# Interface mutations in a nanobody designed against a DUF3168 protein

The target was a DUF3168 domain-containing protein from Lactobacillaceae.

Target sequence: MPDQELFDRLYQLAQQLGYRVYDHLPMESEPVDYPFVVISDVTLVPATYKDSLGGHFTIDLHVWASGDNRYLVAQIINGLSRLGRGLFLTPHFRFQGRPGANQQQILVDQSVPDTVLMHGVLTLTYDLC

Starting nanobody, numbered sequentially along the chain: QVQLVESGGGLVRPGGSLRLSCAASGSSSRFDIMGWYRQAPGKQRELVARIKFTGITDYADSVKGRFTISRDNAKNAVYLQMNSLKPEDTAVYYCNAKGPGRRGRDYWGQGTQVTVSS

All structures and effects on binding described here were predicted by computation, and none was measured in a laboratory.

## CDR3 and the region around target Ser40

The first mutant had proline in place of Gly101 in CDR3, and its predicted binding was greatly reduced relative to the starting design. The glycine backbone had formed a hydrogen bond with target Ser40, whereas the mutant could not be placed reliably on the target. Proline lacks an amide hydrogen and restricts backbone angles, so it may have prevented a loop shape available to glycine.

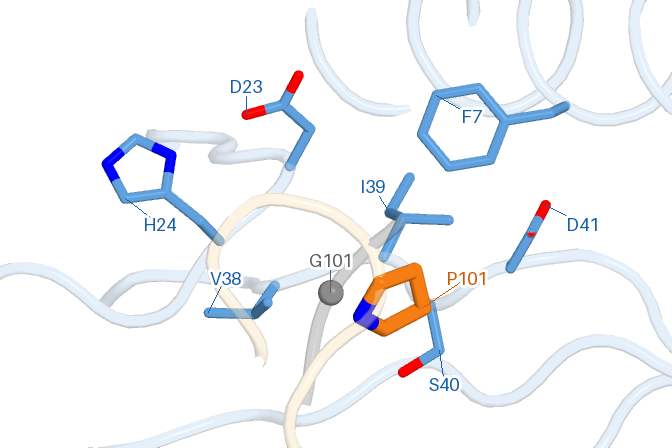
Proline in place of Gly101, overlaid on the earlier pose near target Ile39, Ser40 and Asp41, with the old side chain gray, the new one orange and target residues blue. Each close-up shows one of several predicted models, with close polar atoms joined by dashes; the discussion ignores those that don't recur across predictions.

Arginine in place of Ser28 in CDR1, combined with serine in place of Gly101, scored far below the starting design. The original residues had hydrogen-bonded to target Glu28 and Ser40, respectively, and no dependable binding mode emerged after their replacement. Even a small side chain may fit poorly at position 101, although the arginine could also have contributed.

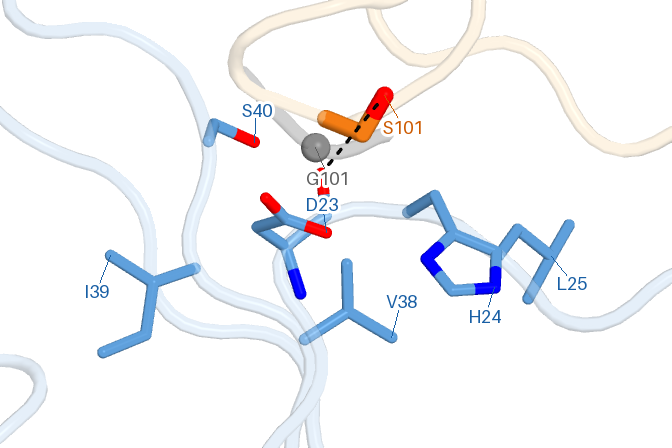
Serine in place of Gly101, with target Asp23, His24, Val38 and Ser40.

With arginine in place of Asp58 in CDR2 and proline in place of Gly101, predicted binding was much weaker. Asp58 had only grazed target Leu44 and Pro46, and the position of the mutant was uncertain. The proline had behaved similarly alone, so this result said little about the arginine except that it did not compensate.

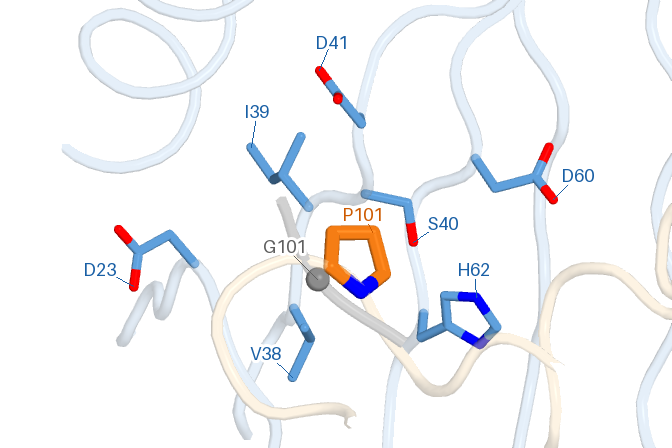
Proline in place of Gly101, overlaid on the earlier pose beside target Val38, Ser40 and His62.

The next mutant combined phenylalanine in place of Ile56, threonine in place of Gly101 and histidine in place of Arg102, and was far inferior by the score. In CDR2, Ile56 had rested against target Gln103 and Thr123. In CDR3, Arg102 had contacted target Phe7 and Asp41, formed a salt bridge with target Asp8 and paired its backbone with those of target Asp23 and Ile39. The new complex was too uncertain to interpret. Histidine, being shorter and mostly uncharged, would probably struggle to keep that salt bridge, but the mutations could not be separated.

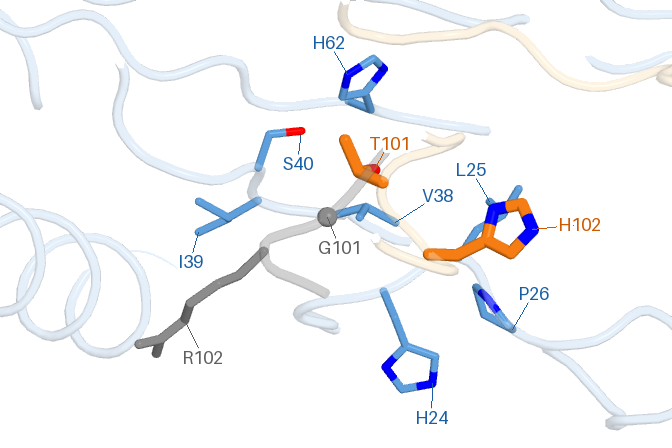
Histidine in place of Arg102 and threonine in place of Gly101, overlaid on the earlier pose near target His24, Leu25, Ile39 and Ser40.

Leucine in place of Arg30, arginine in place of Lys98 and arginine in place of Gly101 were together predicted to be strongly deleterious. Arg30 in CDR1 had lain against target Trp64 and His119, with a hydrogen bond to the backbone of target Val108 and a salt bridge to target Asp109. Lys98 in CDR3 had made no consistent contact. Again no reliable complex was obtained. Loss of Gly101 was common to all the mutants so far and was the simplest explanation, although leucine also lacks the polar groups of Arg30.

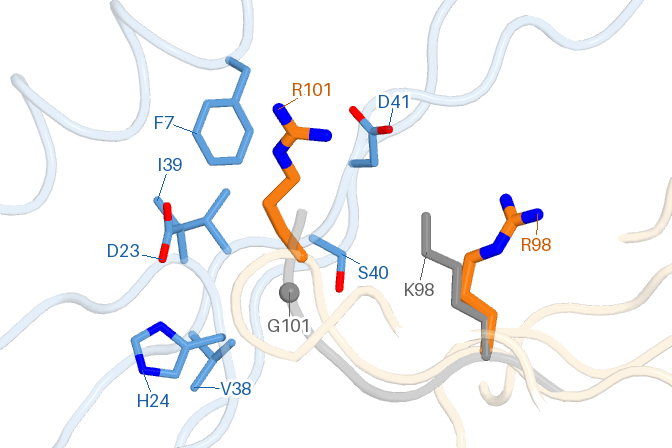
Arginine in place of both Gly101 and Lys98, overlaid on the earlier pose near target Phe7, Asp23, Ser40 and Asp41.

## CDR1 and CDR3 around target Trp64

Tryptophan in place of Arg30 reduced predicted binding, and the starting sequence remained the working design. The mutant had no well-defined position on the target. Tryptophan cannot form the salt bridge to target Asp109, and its rigid ring may have been hard to accommodate where the flexible arginine had run alongside target Trp64 and His119.

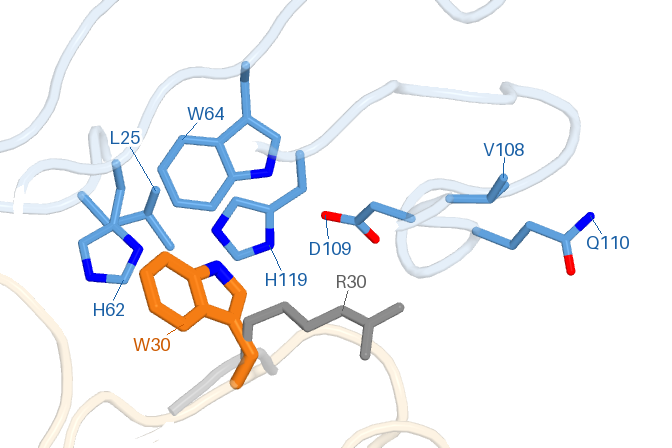
Tryptophan in place of Arg30, with target Trp64, Val108, Asp109 and His119.

Tyrosine in place of Ser29 in CDR1 improved predicted binding, and this mutant became the working design. The serine had made only marginal contact with target Ser111, whereas the tyrosine lay against target Leu25 and Trp64. Covering these hydrophobic side chains with an aromatic ring probably accounted for the gain. Elsewhere, the backbone of binder Ser28 gained a hydrogen bond to target Ser111. Binder Arg103 lost its polar contacts with target Asp23 and His24, which suggested that they were dispensable.

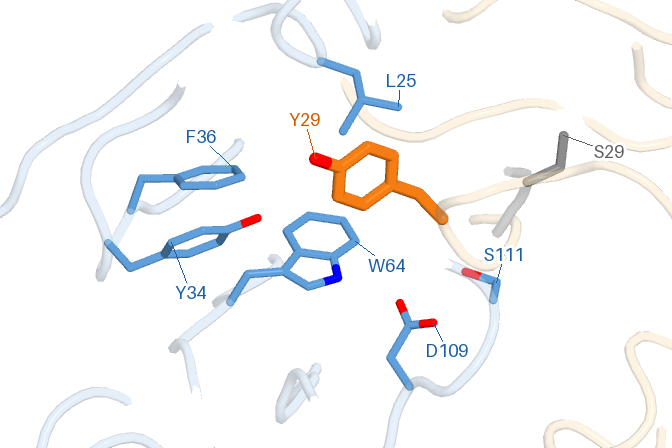
Tyrosine in place of Ser29, with target Leu25, Tyr34, Phe36 and Trp64.

A mutant with isoleucine in place of Pro100 in CDR3 scored below the working design and was set aside. Proline had contacted target Leu25 and His62, and isoleucine extended this to target Val38 and Trp64. However, binder Asp32 lost its close fit against target Asp60 and His62, and binder Phe53 lost contact with target Gln105. The local gain may have come at the expense of the neighbouring loops.

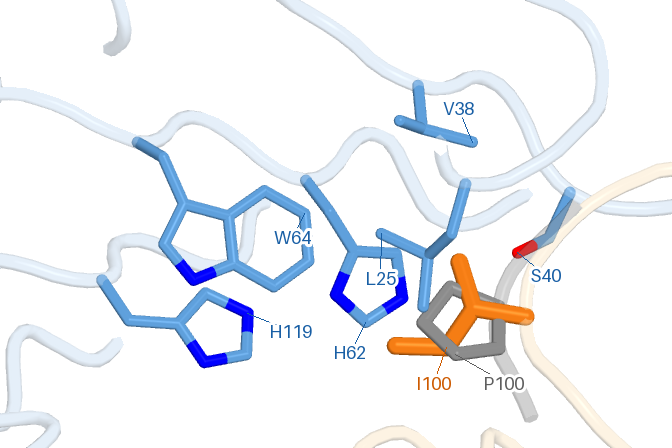
Isoleucine in place of Pro100, with target Leu25, Val38, His62 and Trp64.

Lysine in place of Ser28 was predicted to be deleterious and was not retained. The backbone hydrogen bond at this position shifted from target Ser111 to target Glu28, and the lysine leaned against target Val112. Binder Tyr29 gained contacts with target Tyr34 and Leu117, but binder Thr54 in CDR2 lost its packing with target Gln103 and Gln104. A closer fit of CDR1 may therefore have loosened CDR2.

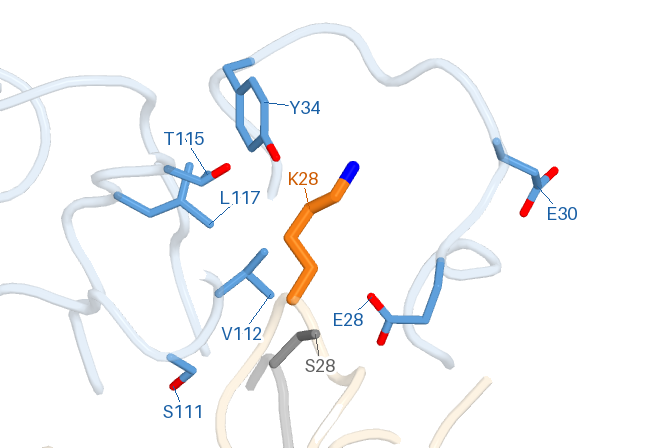
Lysine in place of binder Ser28, with target Glu28, Tyr34, Ser111 and Val112.

## The acidic target residues facing CDR3 and CDR2

With glutamate in place of Arg102, predicted binding was much weaker than for the working design. In that design, the arginine lay against target Phe7, Asp23 and Asp41, with a hydrogen bond to target Gln4 and a salt bridge to target Asp41. The mutant could not be positioned with any certainty. The likely cause was repulsion between the new carboxylate and the surrounding aspartates of the target.

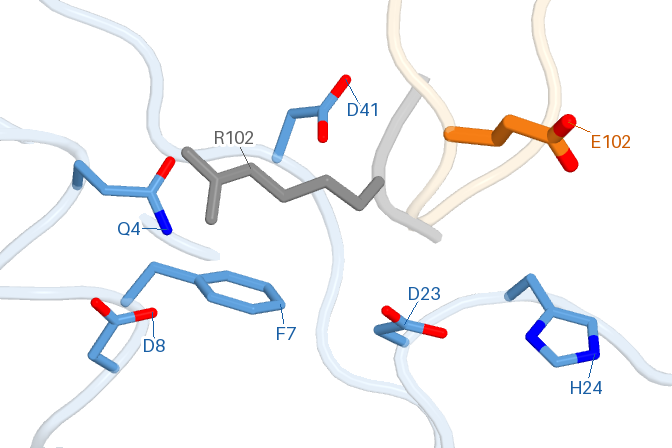
Glutamate in place of Arg102, with target Gln4, Phe7, Asp8, Asp23 and Asp41.

Lysine in place of Ser28, serine in place of Lys52 and isoleucine in place of Pro100 together scored above the working design, and all three were carried forward. Lys28 only brushed target Glu28 and Ser111, without the earlier backbone hydrogen bond. In CDR2, Lys52 had formed a salt bridge with target Asp60 and a hydrogen bond with target Thr43, neither of which the serine kept. Ile100 sat against target Val38, His62 and Trp64, while binder Phe53 and Ile56 gained contacts with target His62 and Thr58, respectively.

The mutations at positions 28 and 100 had each reduced predicted binding alone. A smaller residue at position 52 may have let the loops settle differently around them, but the serine was never tested alone, so the gain could be assigned only to the combination.

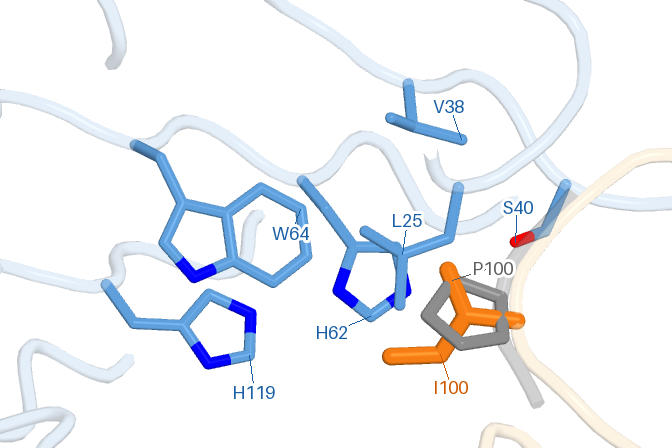
Isoleucine in place of Pro100 in the combined mutant, with target Val38, His62 and Trp64.

## The three CDRs across the target's strands and loops

Serine in place of Ile33 in CDR1 and proline in place of Arg105 in CDR3 were jointly predicted to be beneficial, and both entered the working design. Ile33 had scarcely reached target Thr43, and Arg105 and both new residues made no persistent target contact. Binder Tyr29, however, gained contacts with target Pro26 and Phe36 and a hydrogen bond to target Tyr34. Contacts at the mutated sites did not explain the result, which may have reflected an indirect change in loop shape.

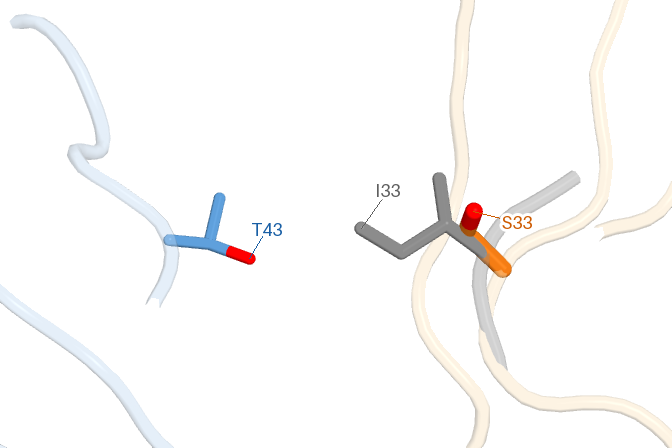
Serine in place of Ile33, with target Thr43.

Serine in place of Lys28, glycine in place of Arg30 and glutamate in place of Asp106 left predicted binding essentially unchanged, and the working design was kept. Position 28 exchanged a salt bridge with target Glu28 and contact with target Pro113 for a hydrogen bond to the backbone of target Ser111. Glycine gave up the contacts of Arg30 with target Leu107, Val108, Asp109 and His119, while position 106 in CDR3 had no lasting contact in either form. Arg30 thus appeared dispensable in this setting, suggesting that the earlier tryptophan had suffered more from its bulk than from lost contacts.

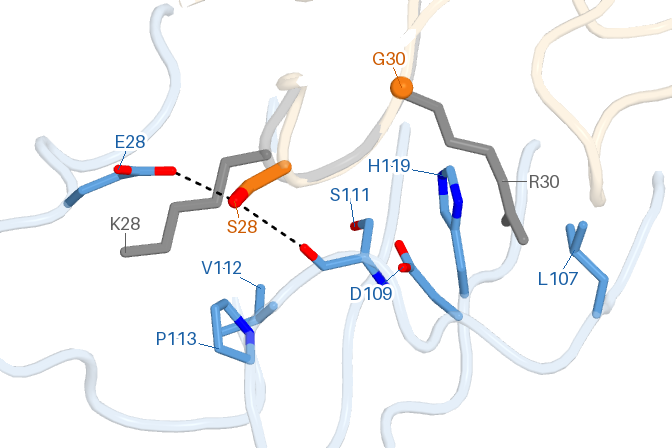
Serine in place of Lys28 and glycine in place of Arg30, with target Glu28, Asp109, Ser111 and His119.

A mutant carrying glutamate in place of Ser27, valine in place of Phe53 and tryptophan in place of Ile56 was far inferior by the score. Phe53 had covered target Leu107, His119 and Val121, of which valine reached only the last. Tryptophan kept the contact with target Thr58 and added target Ala101 and Thr123, while position 27 in CDR1 lost a faint contact with target Ser111. Binder Tyr29 also parted from target Leu25 and Pro26, and binder Lys28 lost its salt bridge. Removing the aromatic ring from the target's strands was a plausible cause, though not an isolated one.

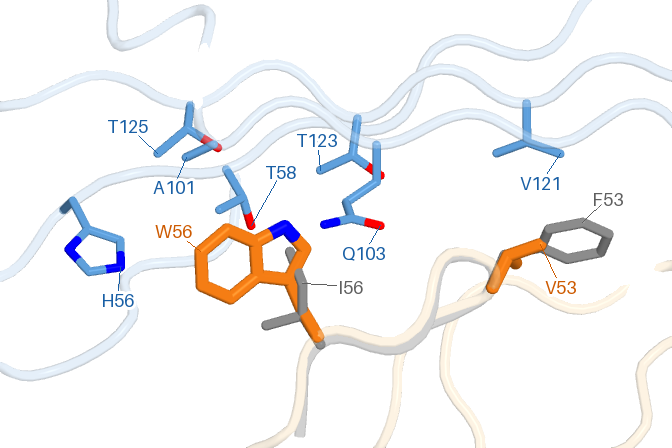
Valine in place of Phe53 and tryptophan in place of Ile56, with target Thr58, Ala101, Val121 and Thr123.

Phenylalanine in place of Tyr29, together with serine in place of Gly101, greatly reduced predicted binding. The tyrosine had nestled among target Leu25, Pro26, Phe36, Trp64, Val112 and Leu117 and hydrogen-bonded to target Tyr34, whereas phenylalanine held no stable contact. Ser101 kept a backbone hydrogen bond to target Asp41 and touched target His24, but lost the bond to target Ser40. The missing tyrosine hydroxyl may have mattered, although every earlier mutant lacking Gly101 had also scored far below the working design.

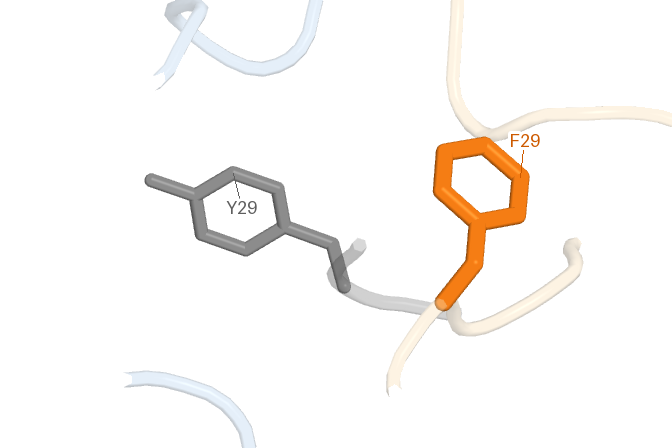
Phenylalanine in place of Tyr29, with the earlier binder overlaid on the new pose.

With arginine in place of Ser52 and methionine in place of Arg103, the nanobody scored far below the working design. Arg52 only skimmed target Thr43, Thr58 and Asp60, without restoring the salt bridge once made by lysine. Met103 in CDR3 engaged target Asp23, replacing a backbone hydrogen bond to target Asp41. Meanwhile, binder Tyr29 lost contact with target Pro26, Val112 and Leu117. Either mutation might have shifted the nanobody enough to loosen the tyrosine.

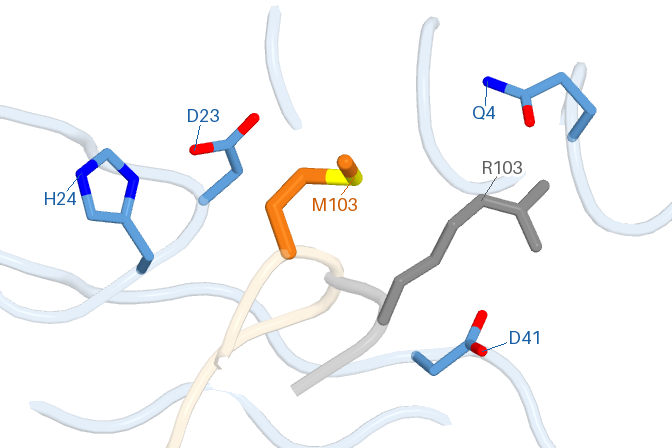
Methionine in place of Arg103, with target Gln4, Asp23, His24 and Asp41.

Glutamate in place of Ser52 was predicted to be strongly deleterious. The serine had been just within reach of target Asp60, and the mutant yielded no trustworthy complex. Binder Asp32 already lay close to that aspartate, so a further negative charge probably caused repulsion.

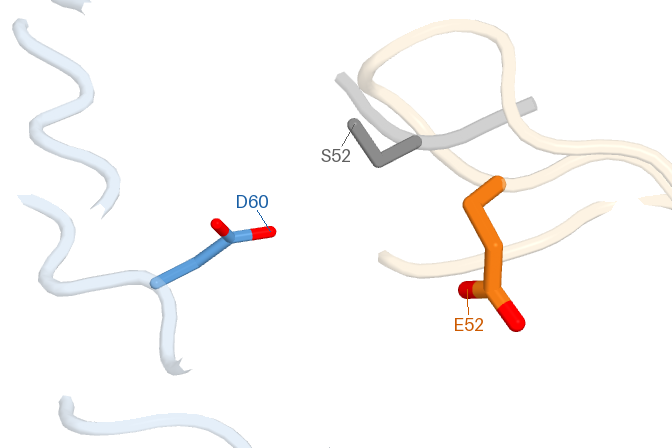
Glutamate in place of Ser52, with target Asp60.

## The interface as a whole

The best design was the working design that emerged once serine in place of Ile33 and proline in place of Arg105 had joined Lys28, Tyr29, Ser52 and Ile100. Its predicted binding was much stronger than that of the starting nanobody, and its interface was modelled with confidence.

Final sequence: QVQLVESGGGLVRPGGSLRLSCAASGSKYRFDSMGWYRQAPGKQRELVARISFTGITDYADSVKGRFTISRDNAKNAVYLQMNSLKPEDTAVYYCNAKGIGRRGPDYWGQGTQVTVSS

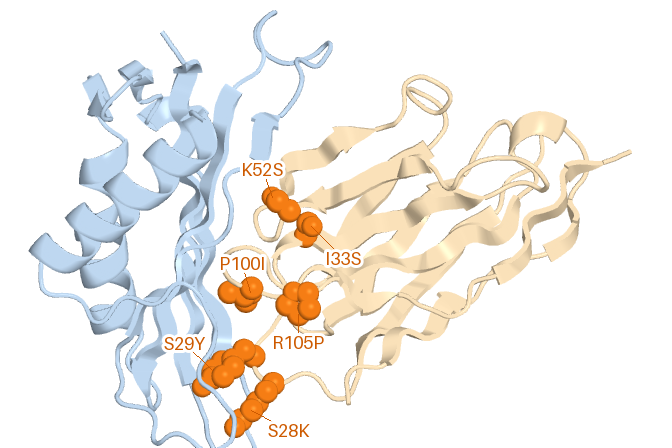
The final complex, with the target pale blue, the binder pale orange and the side chains that differ from the start as orange spheres.

The predictions favor a binder that covers the hydrophobic surface around target Leu25 and Trp64. Tyrosine at binder position 29, the only mutation to improve predicted binding alone, offers a ring for that surface and a hydroxyl for target Tyr34. Isoleucine at position 100 extends the coverage, but was favored only together with Lys28 and a small serine at position 52. In CDR2, the favored designs keep an aromatic Phe53 over target Leu107, His119 and Val121, with Thr54 hydrogen-bonded to target Thr123. In CDR3, they keep glycine at position 101 beside target Ser40, and a long, positive Arg102 among target Phe7, Asp8 and Asp23.

The predictions argue against acidic residues at binder positions 52 and 102, any of the tested replacements for Gly101, and tryptophan at position 30. Less certainly, they disfavor shrinking Phe53. Overall, they favor mutations that keep all three loops seated over those that add contacts in one loop at the expense of another.